A lysine stands out at this site on a bacterial NYN domain-containing protein. It sits in a loop and offers a binder both a hydrocarbon stem to lie against and a positive charge to pair with. Strand and helix residues nearby complete the surface, and the binder is a 118-residue nanobody.

Target sequence: MNPHYIIDGYNFIYDIPRFRKAMDTTLELSRELLVSFLRGYLSVHKVKITLVFDGDAKSINQPQFRSDVRMSVVYSKYPQKADDLIKQIIERQKNKKSLFLVSKDTELITFSKHHGANVIAPFQFFSLAESHAGQDMMDQKYNPTLSEAELTEWLKIFGEDKSDSDDQQ

Starting nanobody: QVQLVETGGGLVQPGGSLKLSCAASGSSIDDYWMGWYRQAPGKQRELVATMLSEDNTQSEDSVKGRFTISRDNAKNTVYLQMNSLKPEDTAVYYCNAWDFLDDFKDYWGQGTQVTVSS

The predicted pose of the binder on its target:
């Protein structure tokens, strides 16, 4: 079976400097960059991703993302939080052998292992994804180095830039 | 995918009780977060009570202690027991199922009218 990753969204963002820095601008930018990164991962890997964020406590309407067979971006539904949703998904998934929690939250890790799911830390997932993307980039003509100007341009041209594994400066 | 049908609404005097039912078909209610919402004329639809997982429930402050959400898995049905009804409880009551496993979409019933006449 192909892996199914359940990603604790803000936990992932806080653990990875590139995404954490985008949060200084807006939460929306950080989420968009993470989604773009994960879509790049999906383009070269046969996996399923469920990315979970906390929902807006003031609204019964949640942001809607177009459904994709391989990637769902989901907000928890008030009054429940992202942790509640992640636990329910893990508990109810039929195939635990290919199910992976991506989080550093100790309570979620303990819950996930108890229910037979695998666990991987955000930085471990990110490192593996960057390594594989870097391999693909070396097979194509990529610029191996990113400056501050290139990082700024990448942030502007979200979703069209290659998912390059370059030195982040 | 899941279809929801509410029953049990009607006209009741202040202080009275009603029990609403939400019969689900097409899918098991175990795969959804189930909830009751209401909408009074001129107001936005609001959450009344929700069922987190199995037996975890939460009610909004305006109905806490008076309304209780429950389920019967054998009948694939969710209930809202409404006690000590007040005129301000007059609304259309909607059953909601939110798919937390597959499509992450809301499914709504057609609603049932509850009228508490003074």
């Amino acid at each position: 079976m192909n892996p199914h990753y359940i990603i604790d969204g803000y936990n992932f963002i806080y653990d990875i400097p590139r995404f954490r820095k985008a949060m200084d601008t807006t939460l929306e930018l950080s989420r968009e960059l993470l989604v773009s990164f994960l879509r790049g991962y999906l383009s070269v890997h046969k996996v399923k991703i469920t990315l979970v964020f906390d929902g807006d406590a003031k609204s019964i309407n949640q942001p809607q993302f177009r459904s994709d067979v391989r990637m769902s971006v989901v907000y928890s539904k008030y009054p429940q939080k992202a942790d509640d949703l992640i636990k329910q998904i893990i508990e109810r998934q039929k195939n635990k052998k290919s199910l992976f929690l991506v989080s550093k939250d100790t309570e979620l890790i303990t819950f996930s292992k108890h229910h037979g799911a695998n666990v991987i830390a955000p930085f471990q997932f990110f490192s593996l994804a960057e390594s594989h993307a870097g391999q693909d980039m070396m097979d194509q003509k990529y610029n191996p180095t990113l400056s501050e100007a290139e990082l700024t341009e990448w942030l502007k041209i979200f979703g069209e830039d290659k998912s390059d594994s370059d030195d982040q400066q | 995918q899941v279809q929801l049908v509410e029953t049990g609404g009607g006209l009741v005097q202040p202080g009275g009780s009603l029990k609403l039912s939400c019969a689900a078909s097409g899918s098991s209610i175990d795969d959804y977060w189930m909830g009751w919402y209401r909408q009074a004329p001129g107001k936005q639809r609001e959450l009344v009570a929700t069922m987190l997982s199995e037996d975890n429930t939460q009610s909004e402050d305006s109905v806490k202690g008076r309304f209780t959400i429950s389920r019967d898995n054998a009948k694939n049905t969710v209930y809202l027991q409404m006690n000590s009804l007040k005129p301000e409880d007059t609304a259309v009551y909607y059953c909601n199922a939110w798919d937390f496993l597959d499509d992450f979409k809301d499914y709504w019933g057609q609603g049932t009218q509850v009228t508490v006449s003074s």

All structures and binding effects here are computed, not measured. Residues are numbered sequentially along each chain, with no antibody scheme. Each variant is made from the best design so far, called the current lead.

In the Gln58→Trp variant, the binder's predicted hold on the target is much stronger. The glutamine, in CDR2, rests only against target Pro79, whereas the tryptophan also reaches Tyr78. An indole presents a broad face to both rings, which probably explains the gain. Elsewhere, binder Trp33 acquires a hydrogen bond to target Gln88, and framework Leu47 leaves target Pro79. This variant becomes the current lead.

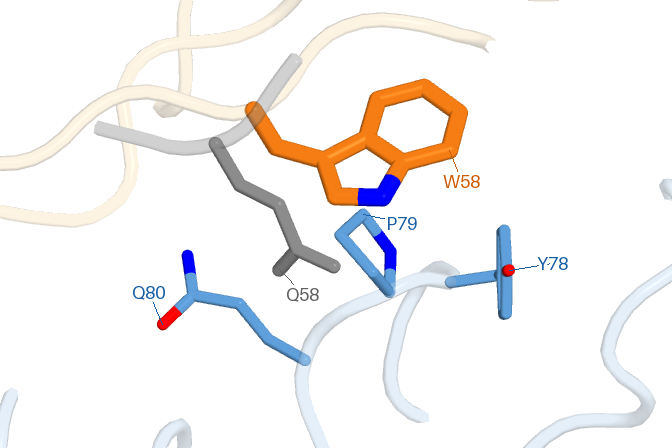
Gln58→Trp, with the old side chain in gray, the new one in orange, and target Tyr78, Pro79 and Gln80 in blue. Throughout, dashed lines are the polar contacts of just the one model drawn; the text goes by what most predictions agree on, which may be fewer bonds.

Applied to the current lead, Phe104→Thr is predicted to be highly detrimental to binding. This CDR3 phenylalanine lies across the target's strand residues Ser72 and Val74 and its helix residue Ile89. Threonine is presumably too short and polar to cover that patch, although the variant cannot be placed reliably, so its contacts are unknown. Phe104 stays.

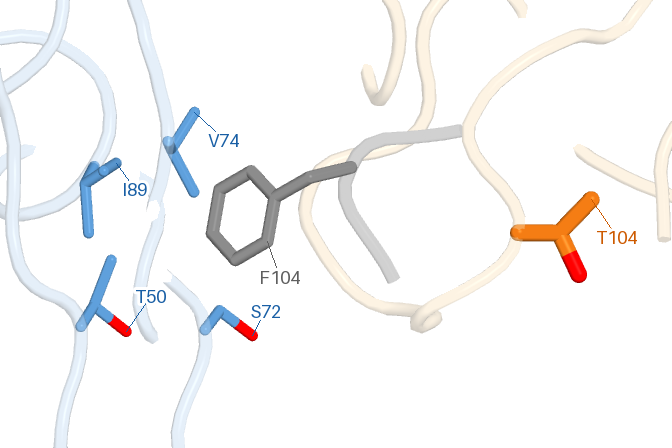
Phe104→Thr, overlaid on the earlier design's pose, with target Thr50, Ser72, Val74 and Ile89.

Carrying Trp98→Asp, the binder is severely impaired in modelled binding relative to the current lead. The tryptophan, also in CDR3, nestles against target Val74, Lys77 and Leu85. The aspartate variant yields no trustworthy binding geometry. A carboxylate could in principle pair with the lysine, but it is probably a poor replacement for a large ring beside valine and leucine. Trp98 is kept.

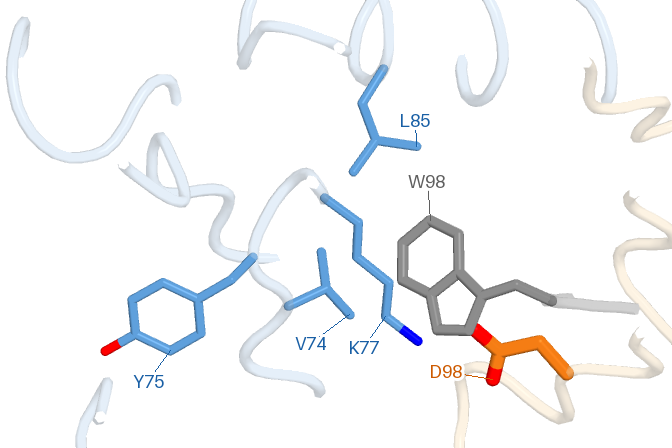
Trp98→Asp beside target Val74, Tyr75, Lys77 and Leu85.

With Leu101→Gly in CDR3, the computed hold on the target is weaker. Leucine leans on Arg92 in a target helix, while glycine makes no lasting contact. Binder Trp33 also loses its hydrogen bond to target Gln88, and binder Trp98 its contact with target Val74, suggesting that the leucine helps seat other parts of the interface. The substitution is dropped.

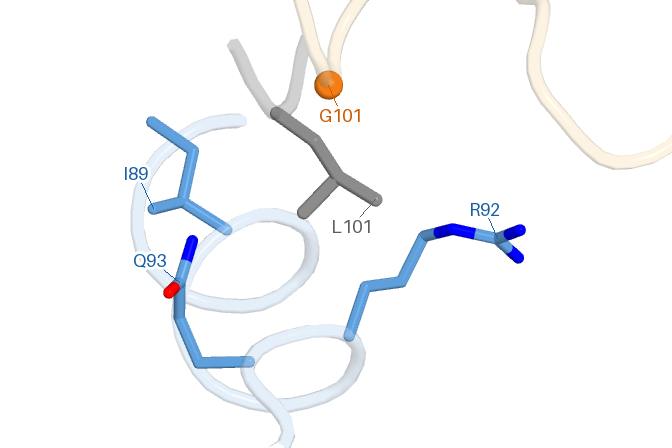
Leu101→Gly near target Ile89, Arg92 and Gln93.

Asp106→Ser is predicted to be very harmful to binding. The CDR3 aspartate forms a salt bridge with target Lys77, which the uncharged serine only grazes. Binder Leu52 gains a backbone hydrogen bond to target Gln80, and binder Leu47 loses contact with target Tyr78. The missing charge pair is the likeliest cause, and Asp106 remains.

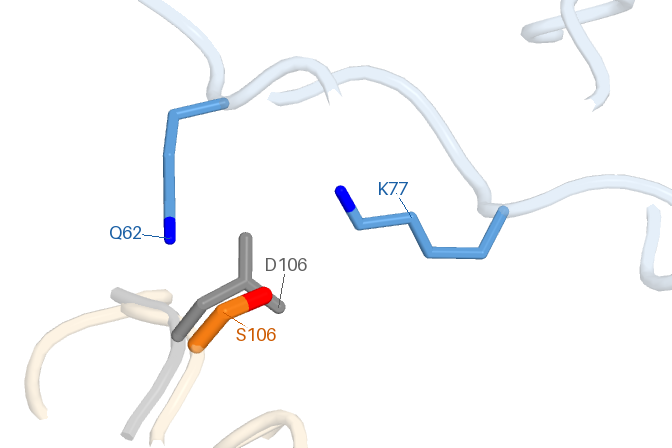
Asp106→Ser with target Gln62 and Lys77.

Carrying Trp33→Met in CDR1, the binder is about unchanged in predicted binding. Tryptophan contacts target Lys77, Gln80, Leu85 and Gln88, and hydrogen-bonds to the last. Methionine keeps only the packing against Lys77 and Gln80, so the ring's extra contacts seem to bring little net benefit. The current lead stands.

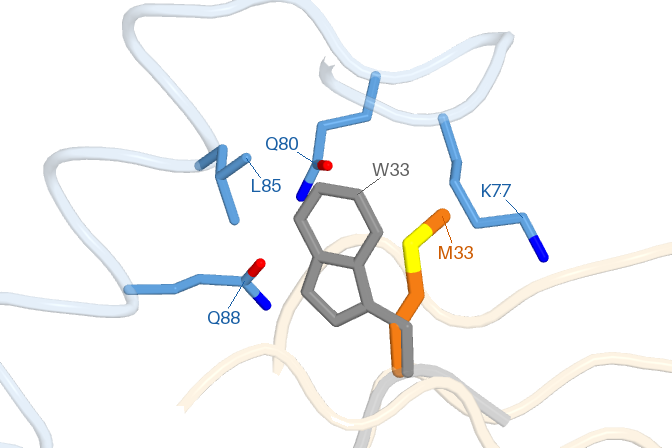
Trp33→Met among target Lys77, Gln80, Leu85 and Gln88.

In the Leu101→Val variant, the modelled hold is weaker. Valine merely brushes target Arg92, where leucine packs against it. Binder Trp98 again loses target Val74, although binder Trp33 gains a hydrogen bond to target Gln80. Together with the glycine result, this suggests that the position needs leucine's reach as well as its hydrophobicity. Leu101 is retained.

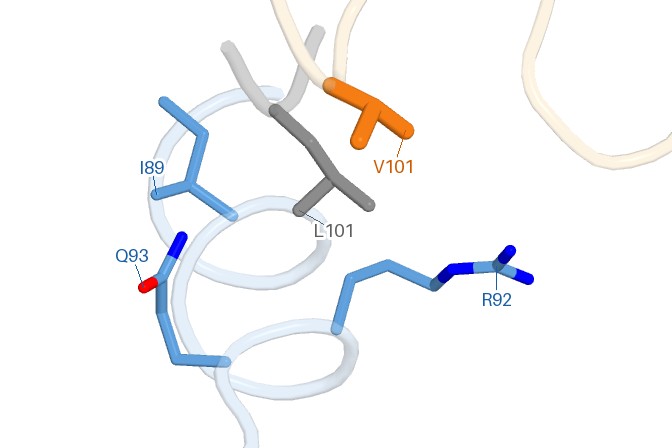
Leu101→Val near target Ile89, Arg92 and Gln93.

Applied to this binder, Trp58→Lys is predicted to be detrimental. Lysine still touches target Pro79 but gives up Tyr78, repeating the pattern of the original glutamine. A long, flexible chain apparently cannot stand in for a flat surface spanning both residues, and Trp58 stays.

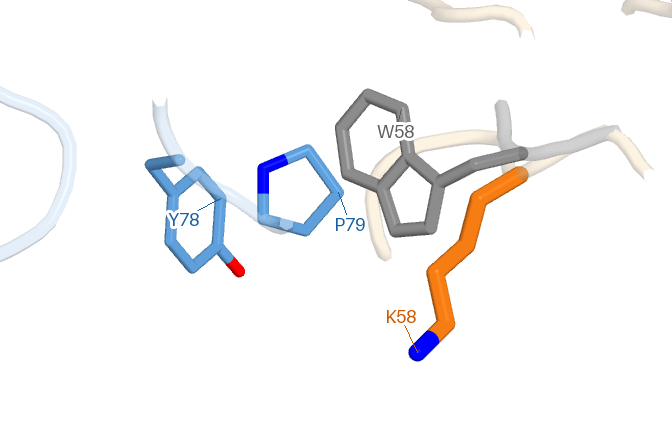
Trp58→Lys beside target Tyr78 and Pro79.

Carrying Trp33→Asn, the binder improves on the current lead in computed binding. Asparagine keeps the hydrogen bond to target Gln88 while shedding the packing against Lys77, Gln80, Leu85 and Gln88. Binder Leu47 also loses target Tyr78. These losses do not explain a gain, though a small amide may supply the hydrogen bond with less crowding. Asn33 joins Trp58 in the current lead.

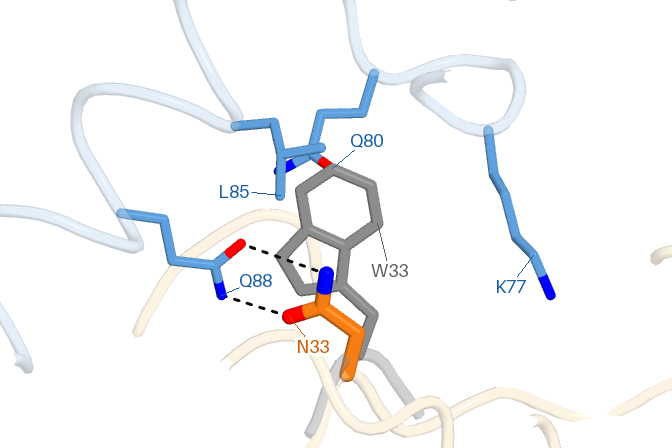
Trp33→Asn among target Lys77, Gln80, Leu85 and Gln88.

In the Asn33→Tyr variant, the predicted hold is far weaker. Asparagine bonds only to target Gln88, whereas tyrosine packs against and hydrogen-bonds to both Gln80 and Gln88. The contacts do not account for the drop, a reminder that a busier interface need not be a better one. Asn33 is kept.

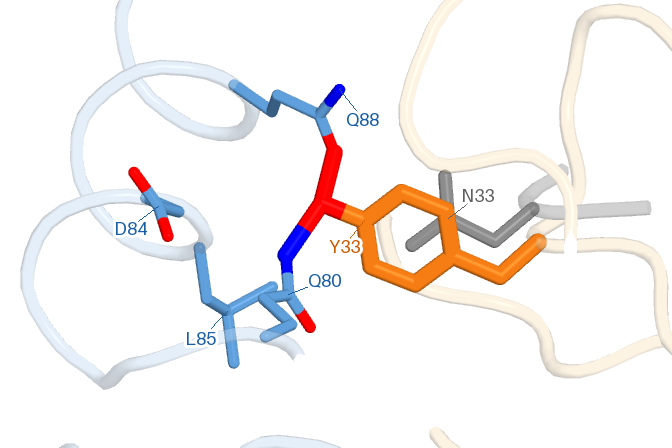
Asn33→Tyr with target Gln80, Asp84, Leu85 and Gln88.

Leu52→Tyr, in CDR2, is predicted to benefit binding. In the current lead, the leucine only skims target Gln80 and Gln88. Tyrosine settles against Gln80, plausibly because its longer, flat side chain closes the gap to this loop. Tyr52 is carried forward with Asn33 and Trp58.

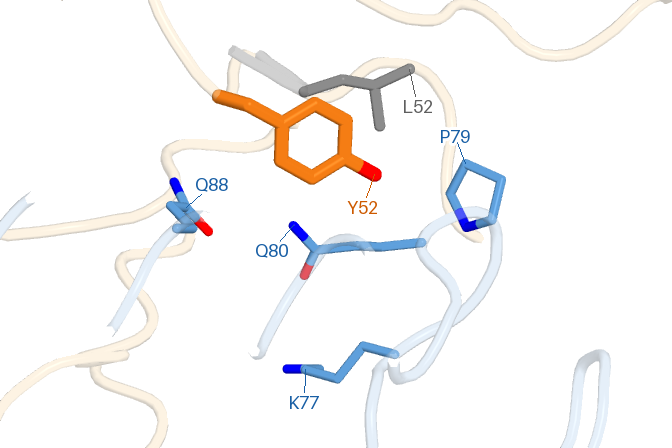
Leu52→Tyr near target Lys77, Pro79, Gln80 and Gln88.

Carrying Asp106→Glu, the binder roughly matches the current lead in modelled binding. Glutamate preserves the salt bridge to target Lys77 and adds some packing against it. The charge appears to matter more than the length of the chain that carries it. Asp106 stays in place.

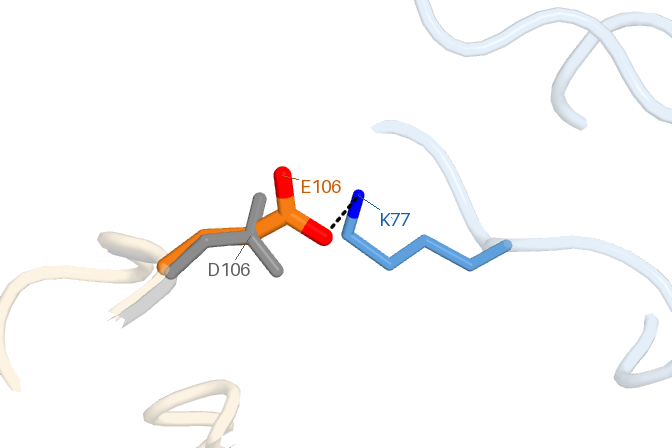
Asp106→Glu beside target Lys77.

With Tyr52→Ser, the expected hold on the target is much weaker. The ring that lies against target Gln80 is removed, and no dependable model of the complex emerges. Serine also has a hydroxyl, so tyrosine's value probably depends on its ring and reach. The substitution is set aside.

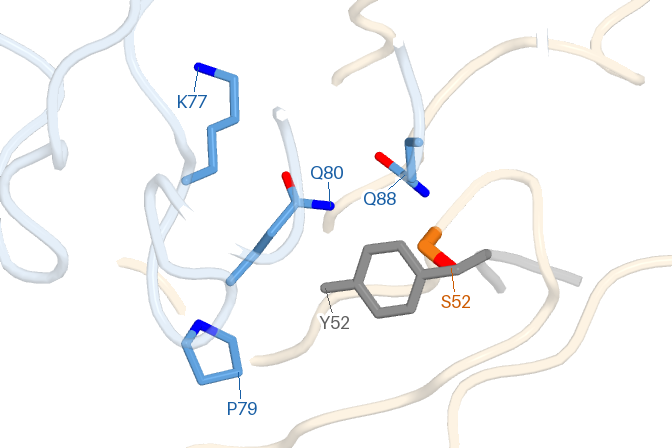
Tyr52→Ser with target Lys77, Pro79, Gln80 and Gln88.

Applied to the current lead, Asp106→Tyr is predicted to hurt binding. Tyrosine lies along target Lys77 but cannot form the aspartate's salt bridge. As with serine and glutamate, the result fits a preference for negative charge here. Asp106 is retained.

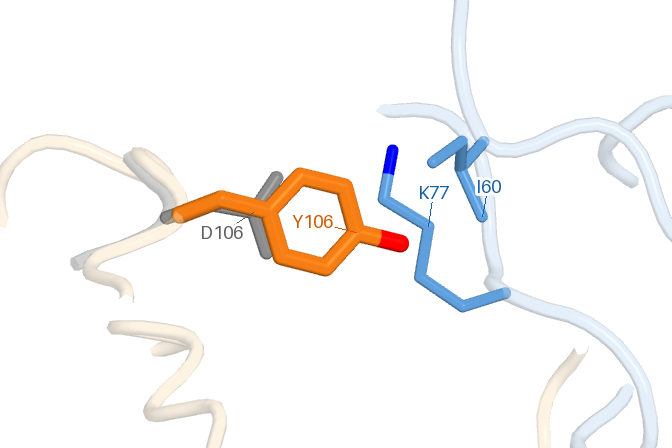
Asp106→Tyr with target Ile60 and Lys77.

Carrying Tyr52→Asn, the binder is greatly impaired in predicted binding. Its placement on the target is too uncertain to assign new contacts. Like serine, asparagine probably lacks the size to replace tyrosine's packing against target Gln80, and Tyr52 remains.

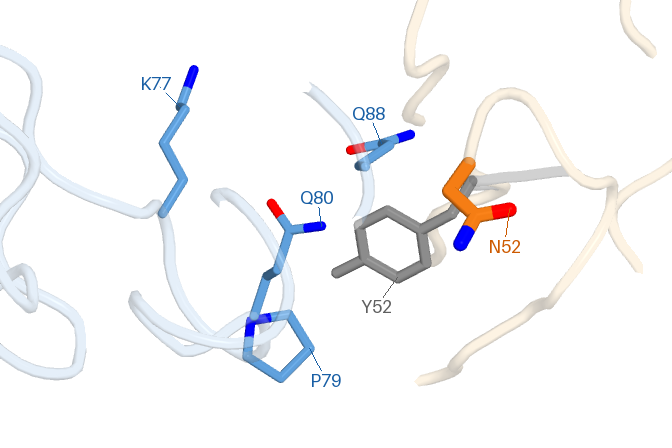
Tyr52→Asn, overlaid on the earlier design's pose, with target Lys77, Pro79, Gln80 and Gln88.

The best design overall is Trp33→Asn/Leu52→Tyr/Gln58→Trp. It is predicted to bind far better than the starting nanobody, and its interface is modelled with confidence.

Final sequence: QVQLVETGGGLVQPGGSLKLSCAASGSSIDDYNMGWYRQAPGKQRELVATMYSEDNTWSEDSVKGRFTISRDNAKNTVYLQMNSLKPEDTAVYYCNAWDFLDDFKDYWGQGTQVTVSS

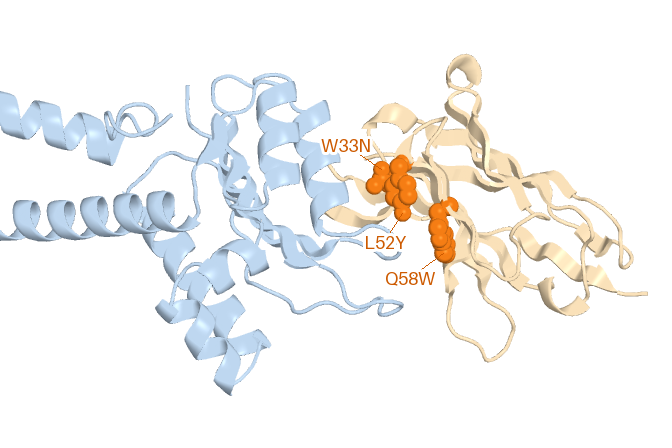
The final complex, with the target in pale blue, the binder in pale orange, and the side chains of binder Asn33, Tyr52 and Trp58 as orange spheres.

Against this target, the predictions favor aromatic side chains in two regions. In CDR2, Trp58 covers target Tyr78 and Pro79, while Tyr52 meets target Gln80. In CDR3, Trp98 and Phe104 cover the largely nonpolar surface around target Val74, Leu85 and Ile89. The predictions also favor an acid at binder position 106, either aspartate or glutamate, to pair with target Lys77, and leucine at binder position 101 to reach target Arg92. Binder Asp30, Asp31 and Phe100 contact that arginine too, but no variant tests them. At binder position 33, the best of the residues tried is a compact asparagine hydrogen-bonded to target Gln88.

The changes to avoid, by the same predictions, are small polar replacements for the binder's rings at 52, 98 and 104, a return to a flexible polar chain at 58, a shorter side chain at 101, loss of the charge at 106, and tyrosine at 33.